# Tuning a nanobody against a phosphohistidine phosphatase

Target, a phosphohistidine phosphatase from Actinomycetes: MRDRQRRLVTVRHAKSDRTAEVADHDRPLAARGRREAPSAGRWLREHEGPVDLVRCSTAVRARETGELLLPELAAAARVEHEPRLYGADIGELLALVRELPDEDRTVLLIAHNPGLEELVTLLTGTSVELKTSGIAVLSAPGGWSDADAGWASLESHVTPRPSETS

Starting nanobody: DVQLVESGGGLVQPGGSLRLSCAASESIFGILLLAWYRQGPGEQRELVAVITSSRSTLYADSVKGRFTISRDNAKNMVYLLMSNLRPEDTAVYYCNRDPKEPWGQGTQVTVSS

Here is the predicted structure of the unmutated complex.
Amino acid sequence: MRDRQRRLVTVRHAKSDRTAEVADHDRPLAARGRREAPSAGRWLREHEGPVDLVRCSTAVRARETGELLLPELAAAARVEHEPRLYGADIGELLALVRELPDEDRTVLLIAHNPGLEELVTLLTGTSVELKTSGIAVLSAPGGWSDADAGWASLESHVTPRPSETS
Amino acid sequence: DVQLVESGGGLVQPGGSLRLSCAASESIFGILLLAWYRQGPGEQRELVAVITSSRSTLYADSVKGRFTISRDNAKNMVYLLMSNLRPEDTAVYYCNRDPKEPWGQGTQVTVSS
Repeated sequence: MRDRQRRLVTVRHAKSDRTAEVADHDRPLAARGRREAPSAGRWLREHEGPVDLVRCSTAVRARETGELLLPELAAAARVEHEPRLYGADIGELLALVRELPDEDRTVLLIAHNPGLEELVTLLTGTSVELKTSGIAVLSAPGGWSDADAGWASLESHVTPRPSETS
Repeated sequence: DVQLVESGGGLVQPGGSLRLSCAASESIFGILLLAWYRQGPGEQRELVAVITSSRSTLYADSVKGRFTISRDNAKNMVYLLMSNLRPEDTAVYYCNRDPKEPWGQGTQVTVSS
């Protein structure tokens, strides 16, 4: 049986609308966020292989990021909306990673800062700034249940944006 | 580069308390994660506690409820308050920001009846 790496792809939700008069959980994407989110999906199609599982926060801004990102991926992925990703701290995020099914080799998390930045920094030992629609791709030789400080290498850190054309 | 120096270790009886200190050579204000690790005799180094710049914390299961990590950005200090110490807490304790960087000498904690 060939050894296979685990790949954790993290995406911070796209730019949200701070002027909406709704509960924080229900705050939608801003127009800029809607323009930018598809670029994250296109980048993943071009630079990352198929995604087996998407775990997405239930917050409206995260779900809308997913709705705009996912059609751009190379292949359909299984999507699970996870309420524990909303406002998760580093410990909750680490627990969620450790629970990921062994058969899912490449997993995409769509979630929030500061927790997502903290998780990436913990797992890789490399401090990153994740902007809205920003992506960090992590690879690890061990299984999900082994996730801990220094478990992974940071493979990519990008903030995809639409072309600067008119 | 930030240099981190551990201190505060010693010999303590089971059930006792000890506070470890980690002094930074430069500001820790922008450092996203600061952590304590430990290595017992013949064991691999393990994560004990993490504190983030947003002051979220993470603890190993073996120390939850007994240990408290804190950071004082004004003094450039990280602390580990250890309570209800047990013989299995005997280890050299290390403070670090990045497990891929060189480790300091650490500080020895010995829990013995």

The site comprises target helices carrying Ile90, Leu94, Glu117, Glu118, Thr121 and Leu122, plus the loop from Gly125 to Glu129. The nanobody rests CDR1 against Thr121, offers CDR2 hydroxyls to Glu118 and reaches Gly125 with CDR3, while its framework Tyr37 meets target Ala149. Numbering is sequential along each chain, not by an antibody scheme.

All structures and binding changes here are computed predictions, not laboratory measurements. Each trial mutates the parent sequence, meaning the best nanobody so far, and is compared with it.

## Trial 1

Leu33 goes to Phe and Ser54 to Gln. The leucine lies against target Ile90, Thr121 and Leu122, and the serine hydrogen-bonds to target Glu118. When the pair is modeled, the complex is strongly destabilized, and no reliable pose emerges. Either larger side chain could be crowding the interface.

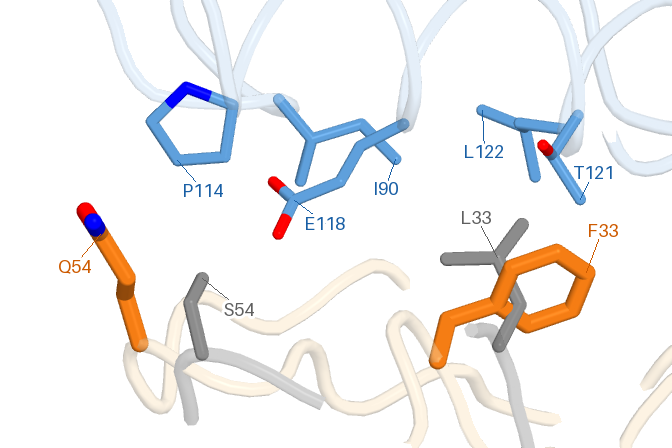
Leu33 to Phe and Ser54 to Gln, with old side chains gray, new ones orange, and target residues including Ile90, Glu118 and Leu122 blue. The close-ups each come from a single predicted structure, whose polar contacts are dashed; only those that persist from model to model count as bonds in the text.

## Trial 2

The mutations are Leu32 to Ile in CDR1 and Pro99 to Gly in CDR3. The leucine contacts target Glu117, Glu118 and Thr121, while the proline grazes target Gly125 and Gly150. Grafting both onto the parent sequence improves its predicted grip, and both are kept.

Ile32 retains target Glu118 and Thr121. Binder Ser54 gains a backbone hydrogen bond to that glutamate, and binder Asp98 now meets the threonine and bonds to target Ser127, although binder Lys100 loses its bond to the backbone of target Thr124. Glycine may let CDR3 settle differently, but the two contributions cannot be separated.

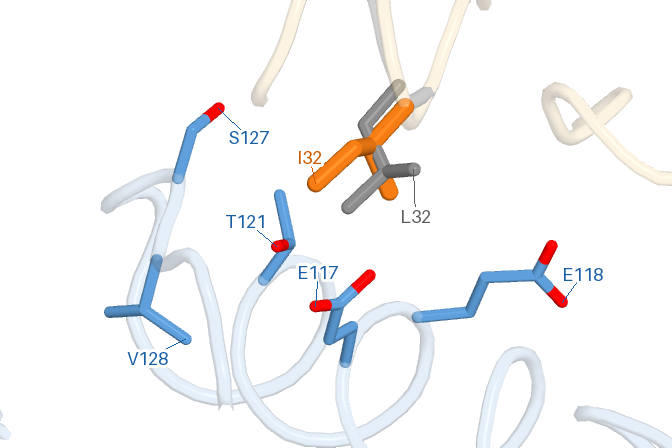
Leu32 to Ile beside target Glu117, Glu118 and Thr121.

## Trial 3

In CDR2, Ser53 goes to Thr and Thr57 to Asn. The old residues only brush target Glu118 and Ile90, respectively. With these mutations, the modeled interaction is undermined. The replacements make the same glancing contacts, so the interface offers no clear explanation.

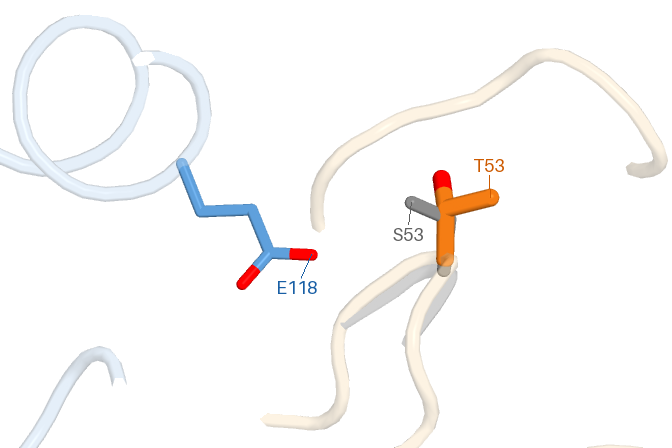
Ser53 to Thr near target Glu118.

## Trial 4

Ser53 to Thr now comes with Ser56 to Asp. Both serines skim target Glu118, and Ser56 also skims target Asp89 and Ile90. The computed verdict is severely detrimental, and the nanobody cannot be placed with confidence. A new carboxylate near two target acids is a plausible cause, though the threonine may contribute.

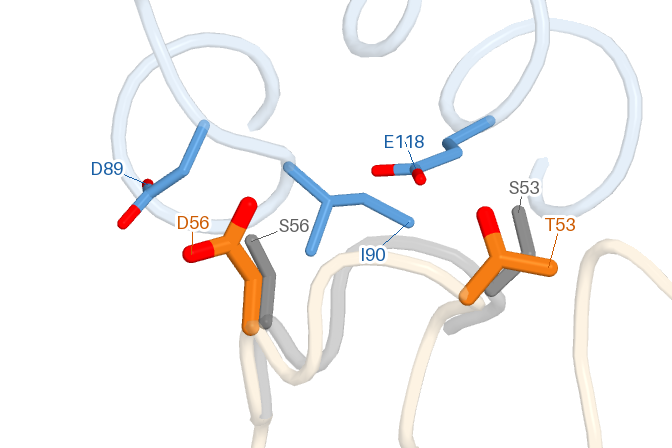
Ser56 to Asp and Ser53 to Thr, overlaid on the parent pose near target Asp89, Ile90 and Glu118.

## Trial 5

Thr52 goes to Ser and Asp98 to Asn. The threonine touches target Ile90 and hydrogen-bonds to target Glu118; the aspartate rests on target Thr121 and Gly125 and bonds to target Ser127. Following these mutations, the target is expected to be bound better than by the parent sequence, so both carry forward.

Ser52 keeps the glutamate bond but leaves Ile90, and Asn98 keeps only Gly125 in this model. The contacts do not explain the gain. Removing a negative charge near an acidic surface may help, but neither mutation is tested alone.

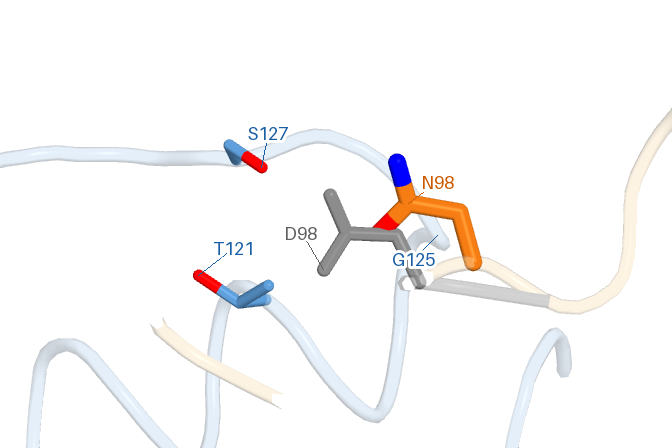
Asp98 to Asn beside target Thr121, Gly125 and Ser127.

## Trial 6

Ser54 goes to Asp and Leu58 to Met. The serine sits against target Pro114 and holds target Glu118 through side-chain and backbone hydrogen bonds; the leucine leans on target Leu94. When both mutations are introduced, predicted binding is greatly weakened, leaving no dependable pose. I suspect repulsion between the aspartate and the glutamate, without excluding an effect of the methionine.

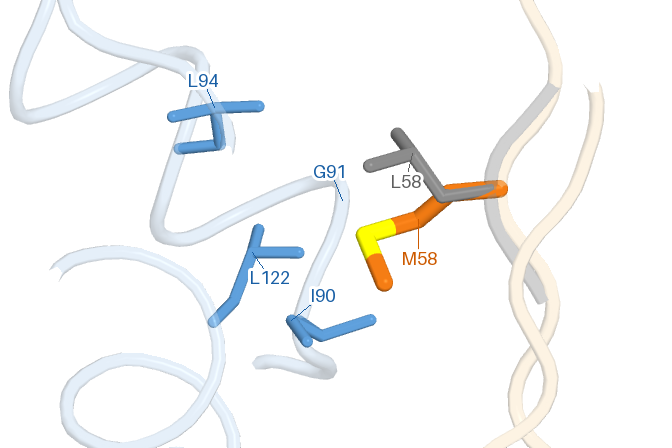
Leu58 to Met, overlaid on the parent pose near target Ile90, Leu94 and Leu122.

## Trial 7

Arg55 to Leu changes a CDR2 residue with no persistent target contact. When it is modeled, the complex is markedly destabilized. Leucine makes no lasting contact either, so the cause is presumably indirect, perhaps an altered loop conformation or the loss of positive charge near an acidic site.

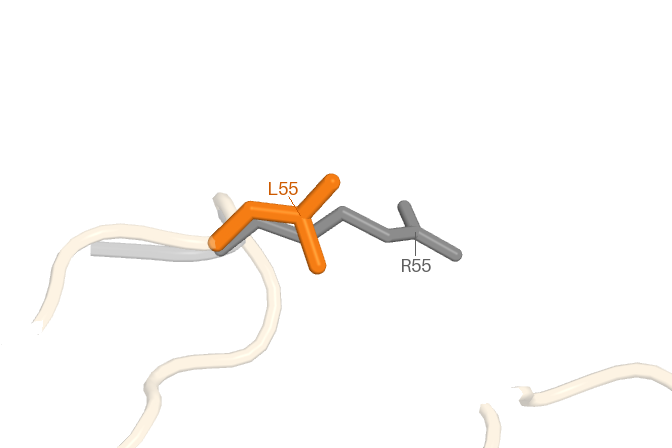
Arg55 to Leu, with no target residue close enough to draw.

## Trial 8

Arg97 to Phe replaces a CDR3 side chain that lightly touches target Ser127. Grafting it onto the parent sequence loosens the predicted grip. Phe97 finds no stable partner, and binder Lys100 loses its contact with target Gly125. CDR3 may shift, and the lost positive charge could matter too.

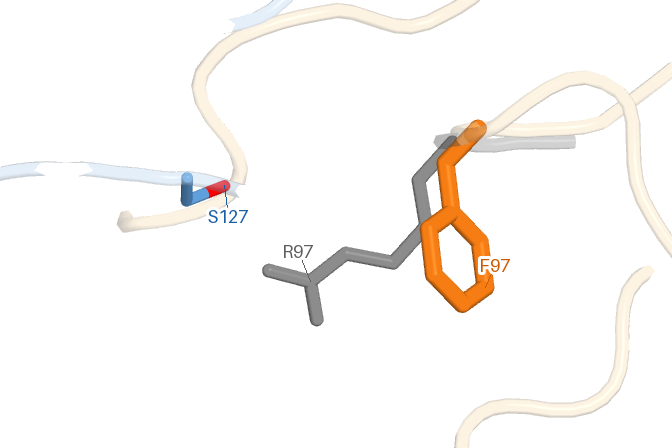
Arg97 to Phe near target Ser127.

## Trial 9

Leu58 to Tyr puts an aromatic ring where CDR2 meets target Leu94. Owing to this mutation, the computed interaction is badly undermined. Tyr58 keeps that contact and hydrogen-bonds to target Arg98, and binder Ser56 gains a bond to the backbone of target Ile90. However, binder Ser54 loses its backbone bond to target Glu118. The ring may nudge CDR2 off a bond worth more than the new ones.

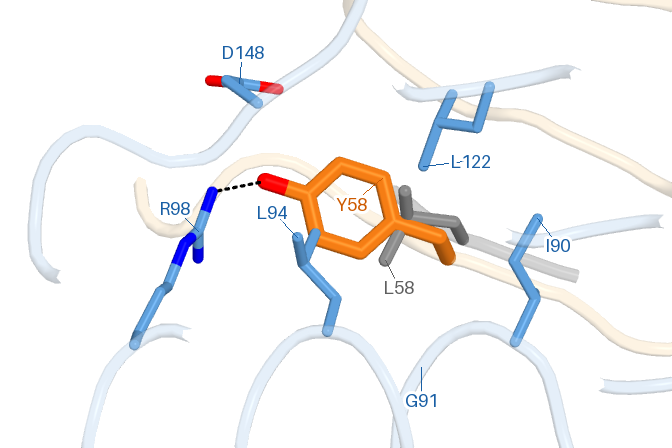
Leu58 to Tyr among target Ile90, Leu94, Arg98 and Leu122.

## Trial 10

Leu33 goes to Lys and Leu58 to Ser. Between them, these leucines cover target Ile90, Leu94, Thr121 and Leu122. The variant is predicted to be highly detrimental, with no trustworthy pose. A charged side chain and a small polar one are probably poor partners for this largely hydrophobic patch.

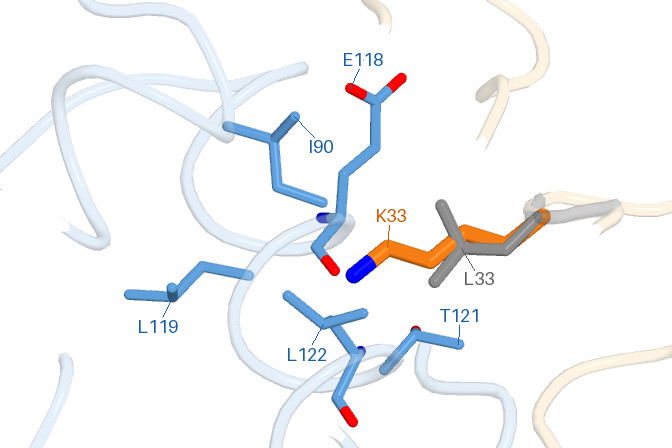
Leu33 to Lys, overlaid on the parent pose near target Ile90, Thr121 and Leu122.

## Trial 11

Ser52 to Tyr replaces a residue that nestles against target Glu118 and hydrogen-bonds to it. After this mutation, the target is expected to be bound far less well, and the model settles on no convincing arrangement. Tyrosine still has a hydroxyl, but its ring probably overfills the space and carries that group past the glutamate.

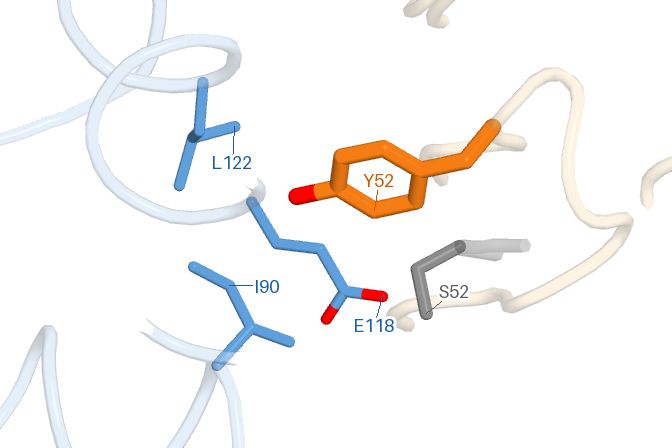
Ser52 to Tyr beside target Ile90, Glu118 and Leu122.

## Trial 12

Leu33 goes to Arg and Ser54 to Tyr. The leucine contacts target Ile90, Thr121 and Leu122, and the serine engages target Pro114 and Glu118. With both mutations introduced, modeled binding is sharply weakened. There is no reliable pose to inspect, but burying a charge or crowding the glutamate could each account for it.

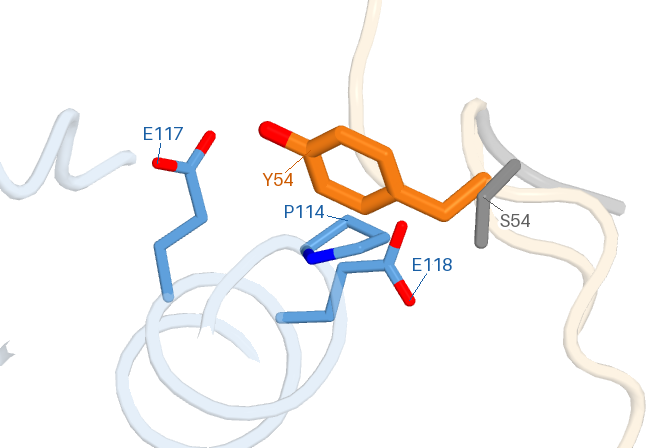
Ser54 to Tyr, overlaid on the parent pose near target Pro114, Glu117 and Glu118.

## Trial 13

Leu33 goes to Met and Arg97 to Trp. The leucine spans target Ile90, Thr121 and Leu122, while the arginine grazes target Ser127. When these are modeled, the complex is heavily destabilized. Met33 retains only the threonine, and Trp97 still just grazes the serine. Leucine's branched shape may fit better, though losing Arg97 already carries a cost in trial 8.

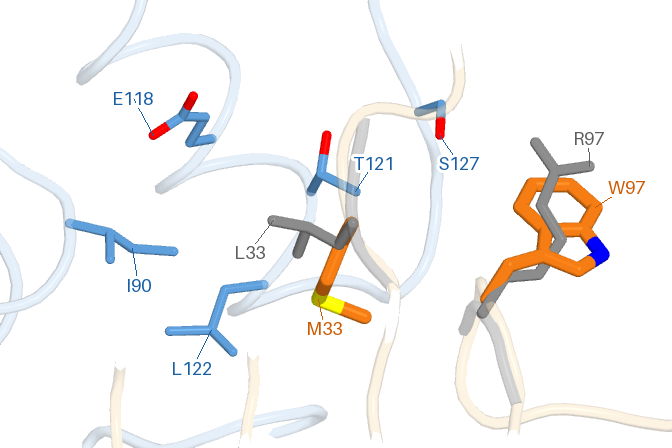
Leu33 to Met and Arg97 to Trp with target Ile90, Thr121, Leu122 and Ser127.

## Trial 14

Phe29 to Ser removes a CDR1 ring that has no consistent contact with the target. Grafting it in leaves the predicted grip essentially unchanged, and the parent sequence keeps Phe29. Serine also stays clear of the target, suggesting that this position contributes little to the interface.

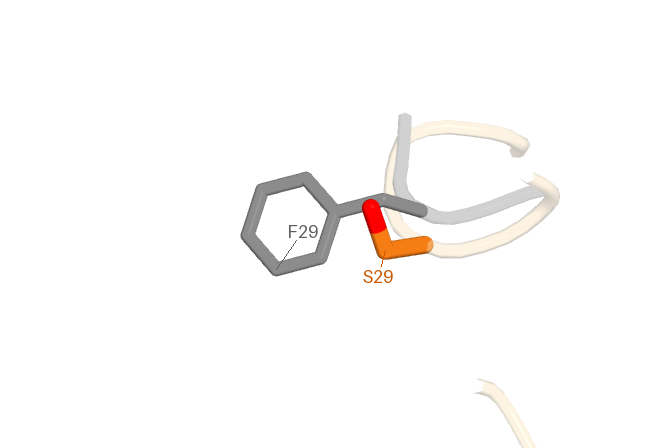
Phe29 to Ser, with no target residue near enough to show.

## Trial 15

Ser53 to Arg lengthens a CDR2 residue that only brushes target Glu118. Due to this mutation, the modeled interaction is reinforced, and Arg53 joins the parent sequence. It forms salt bridges with target Glu117 and Glu129, while binder Leu58 trades target Leu94 for Ile90. The likely advantage is reach combined with positive charge, which neither serine nor threonine offers.

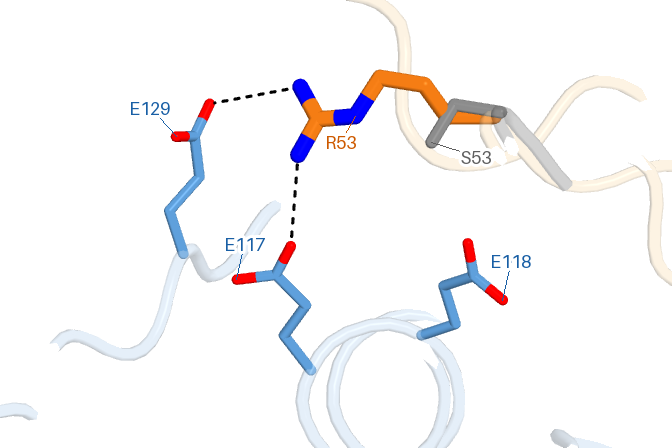
Ser53 to Arg with target Glu117, Glu118 and Glu129.

## Trial 16

Arg53 to Ser and Asn98 to Asp restore two starting residues. The arginine pairs with target Glu117 and Glu129; the asparagine touches target Gly125 and, in this parent, bonds to target Ser127. The computed verdict is detrimental. Both salt bridges disappear, Asp98 keeps only the glycine contact, and binder Leu58 returns to target Leu94. Trial 15 points to the lost arginine, leaving the aspartate's share uncertain.

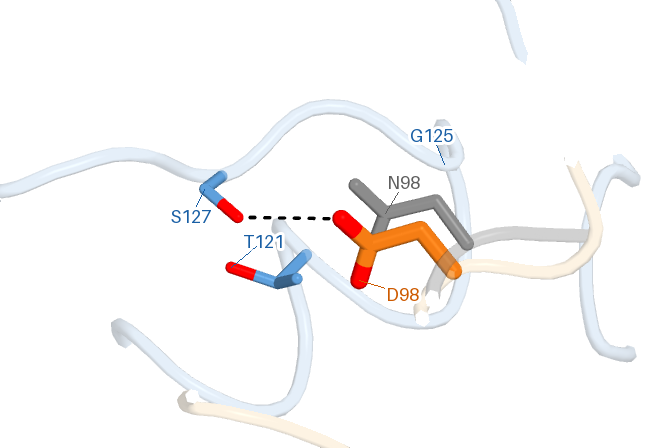
Asn98 to Asp beside target Thr121, Gly125 and Ser127.

## Trial 17

Leu33 to Ser shortens the side chain now resting on target Thr121 and Leu122. Following this mutation, the target is predicted to be bound much more weakly, with no well-defined pose. This isolates position 33, and serine probably lacks the nonpolar bulk to cover the helix.

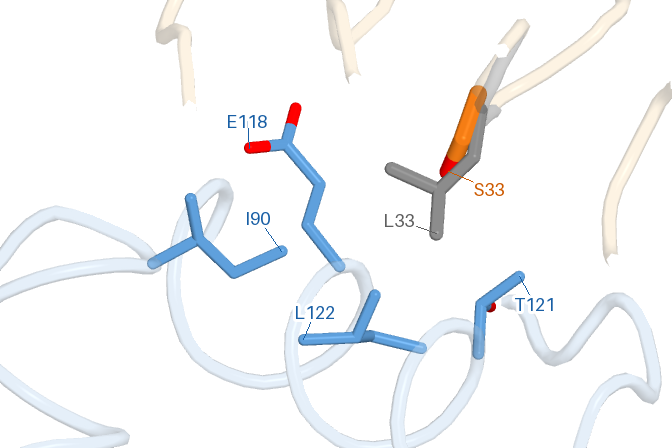
Leu33 to Ser, overlaid on the parent pose near target Ile90, Thr121 and Leu122.

## Trial 18

Ser54 to Asp comes alone, at the residue that touches target Pro114 and hydrogen-bonds to target Glu118. When it is introduced, predicted binding is greatly weakened. Asp54 keeps the proline contact, but the hydrogen bonds give way to two closely spaced carboxylates. Binder Leu33 now touches the glutamate, and binder Leu58 loses target Ile90 and Leu122. Repulsion probably displaces CDR2, which would also fit trial 6.

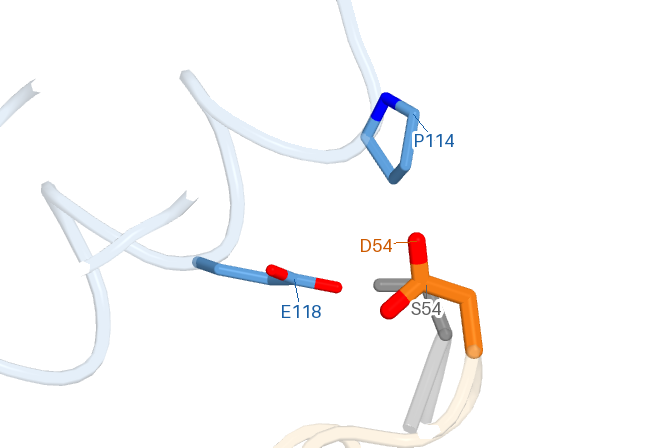
Ser54 to Asp beside target Pro114 and Glu118.

## What this target wants

The best design comes from trial 15 and is predicted to bind far better than the start, with a confidently modeled interface. It carries Leu32 to Ile, Thr52 to Ser, Ser53 to Arg, Asp98 to Asn and Pro99 to Gly.

Final nanobody: DVQLVESGGGLVQPGGSLRLSCAASESIFGIILLAWYRQGPGEQRELVAVISRSRSTLYADSVKGRFTISRDNAKNMVYLLMSNLRPEDTAVYYCNRNGKEPWGQGTQVTVSS

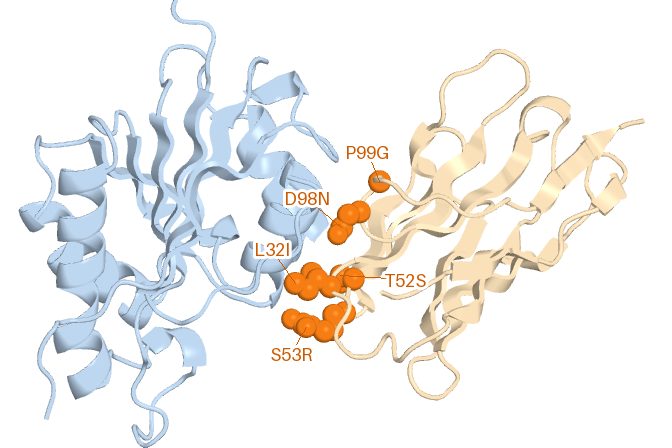
The final complex, with the target pale blue, the nanobody pale orange and side chains that differ from the start as orange spheres.

The predictions favor small hydrogen-bond donors at binder positions 52 and 54, holding target Glu118, with an arginine between them reaching target Glu117 and Glu129. Alongside, they favor branched aliphatic residues: binder Ile32 against target Glu118 and Thr121, Leu33 on target Thr121 and Leu122, and Leu58 on target Ile90 and Leu122. Binder Asn98 and Lys100 meet the target loop at Gly125. Among the retained mutations, only Arg53 is supported on its own; the others arrive in pairs.

The models disfavor bulk at binder positions 52 and 58, every variant that replaces Leu33, and new acids in CDR2, most clearly at 54. They also favor keeping binder Arg55 and Arg97 despite their scant contacts, consistent with a site that prefers a positively charged partner.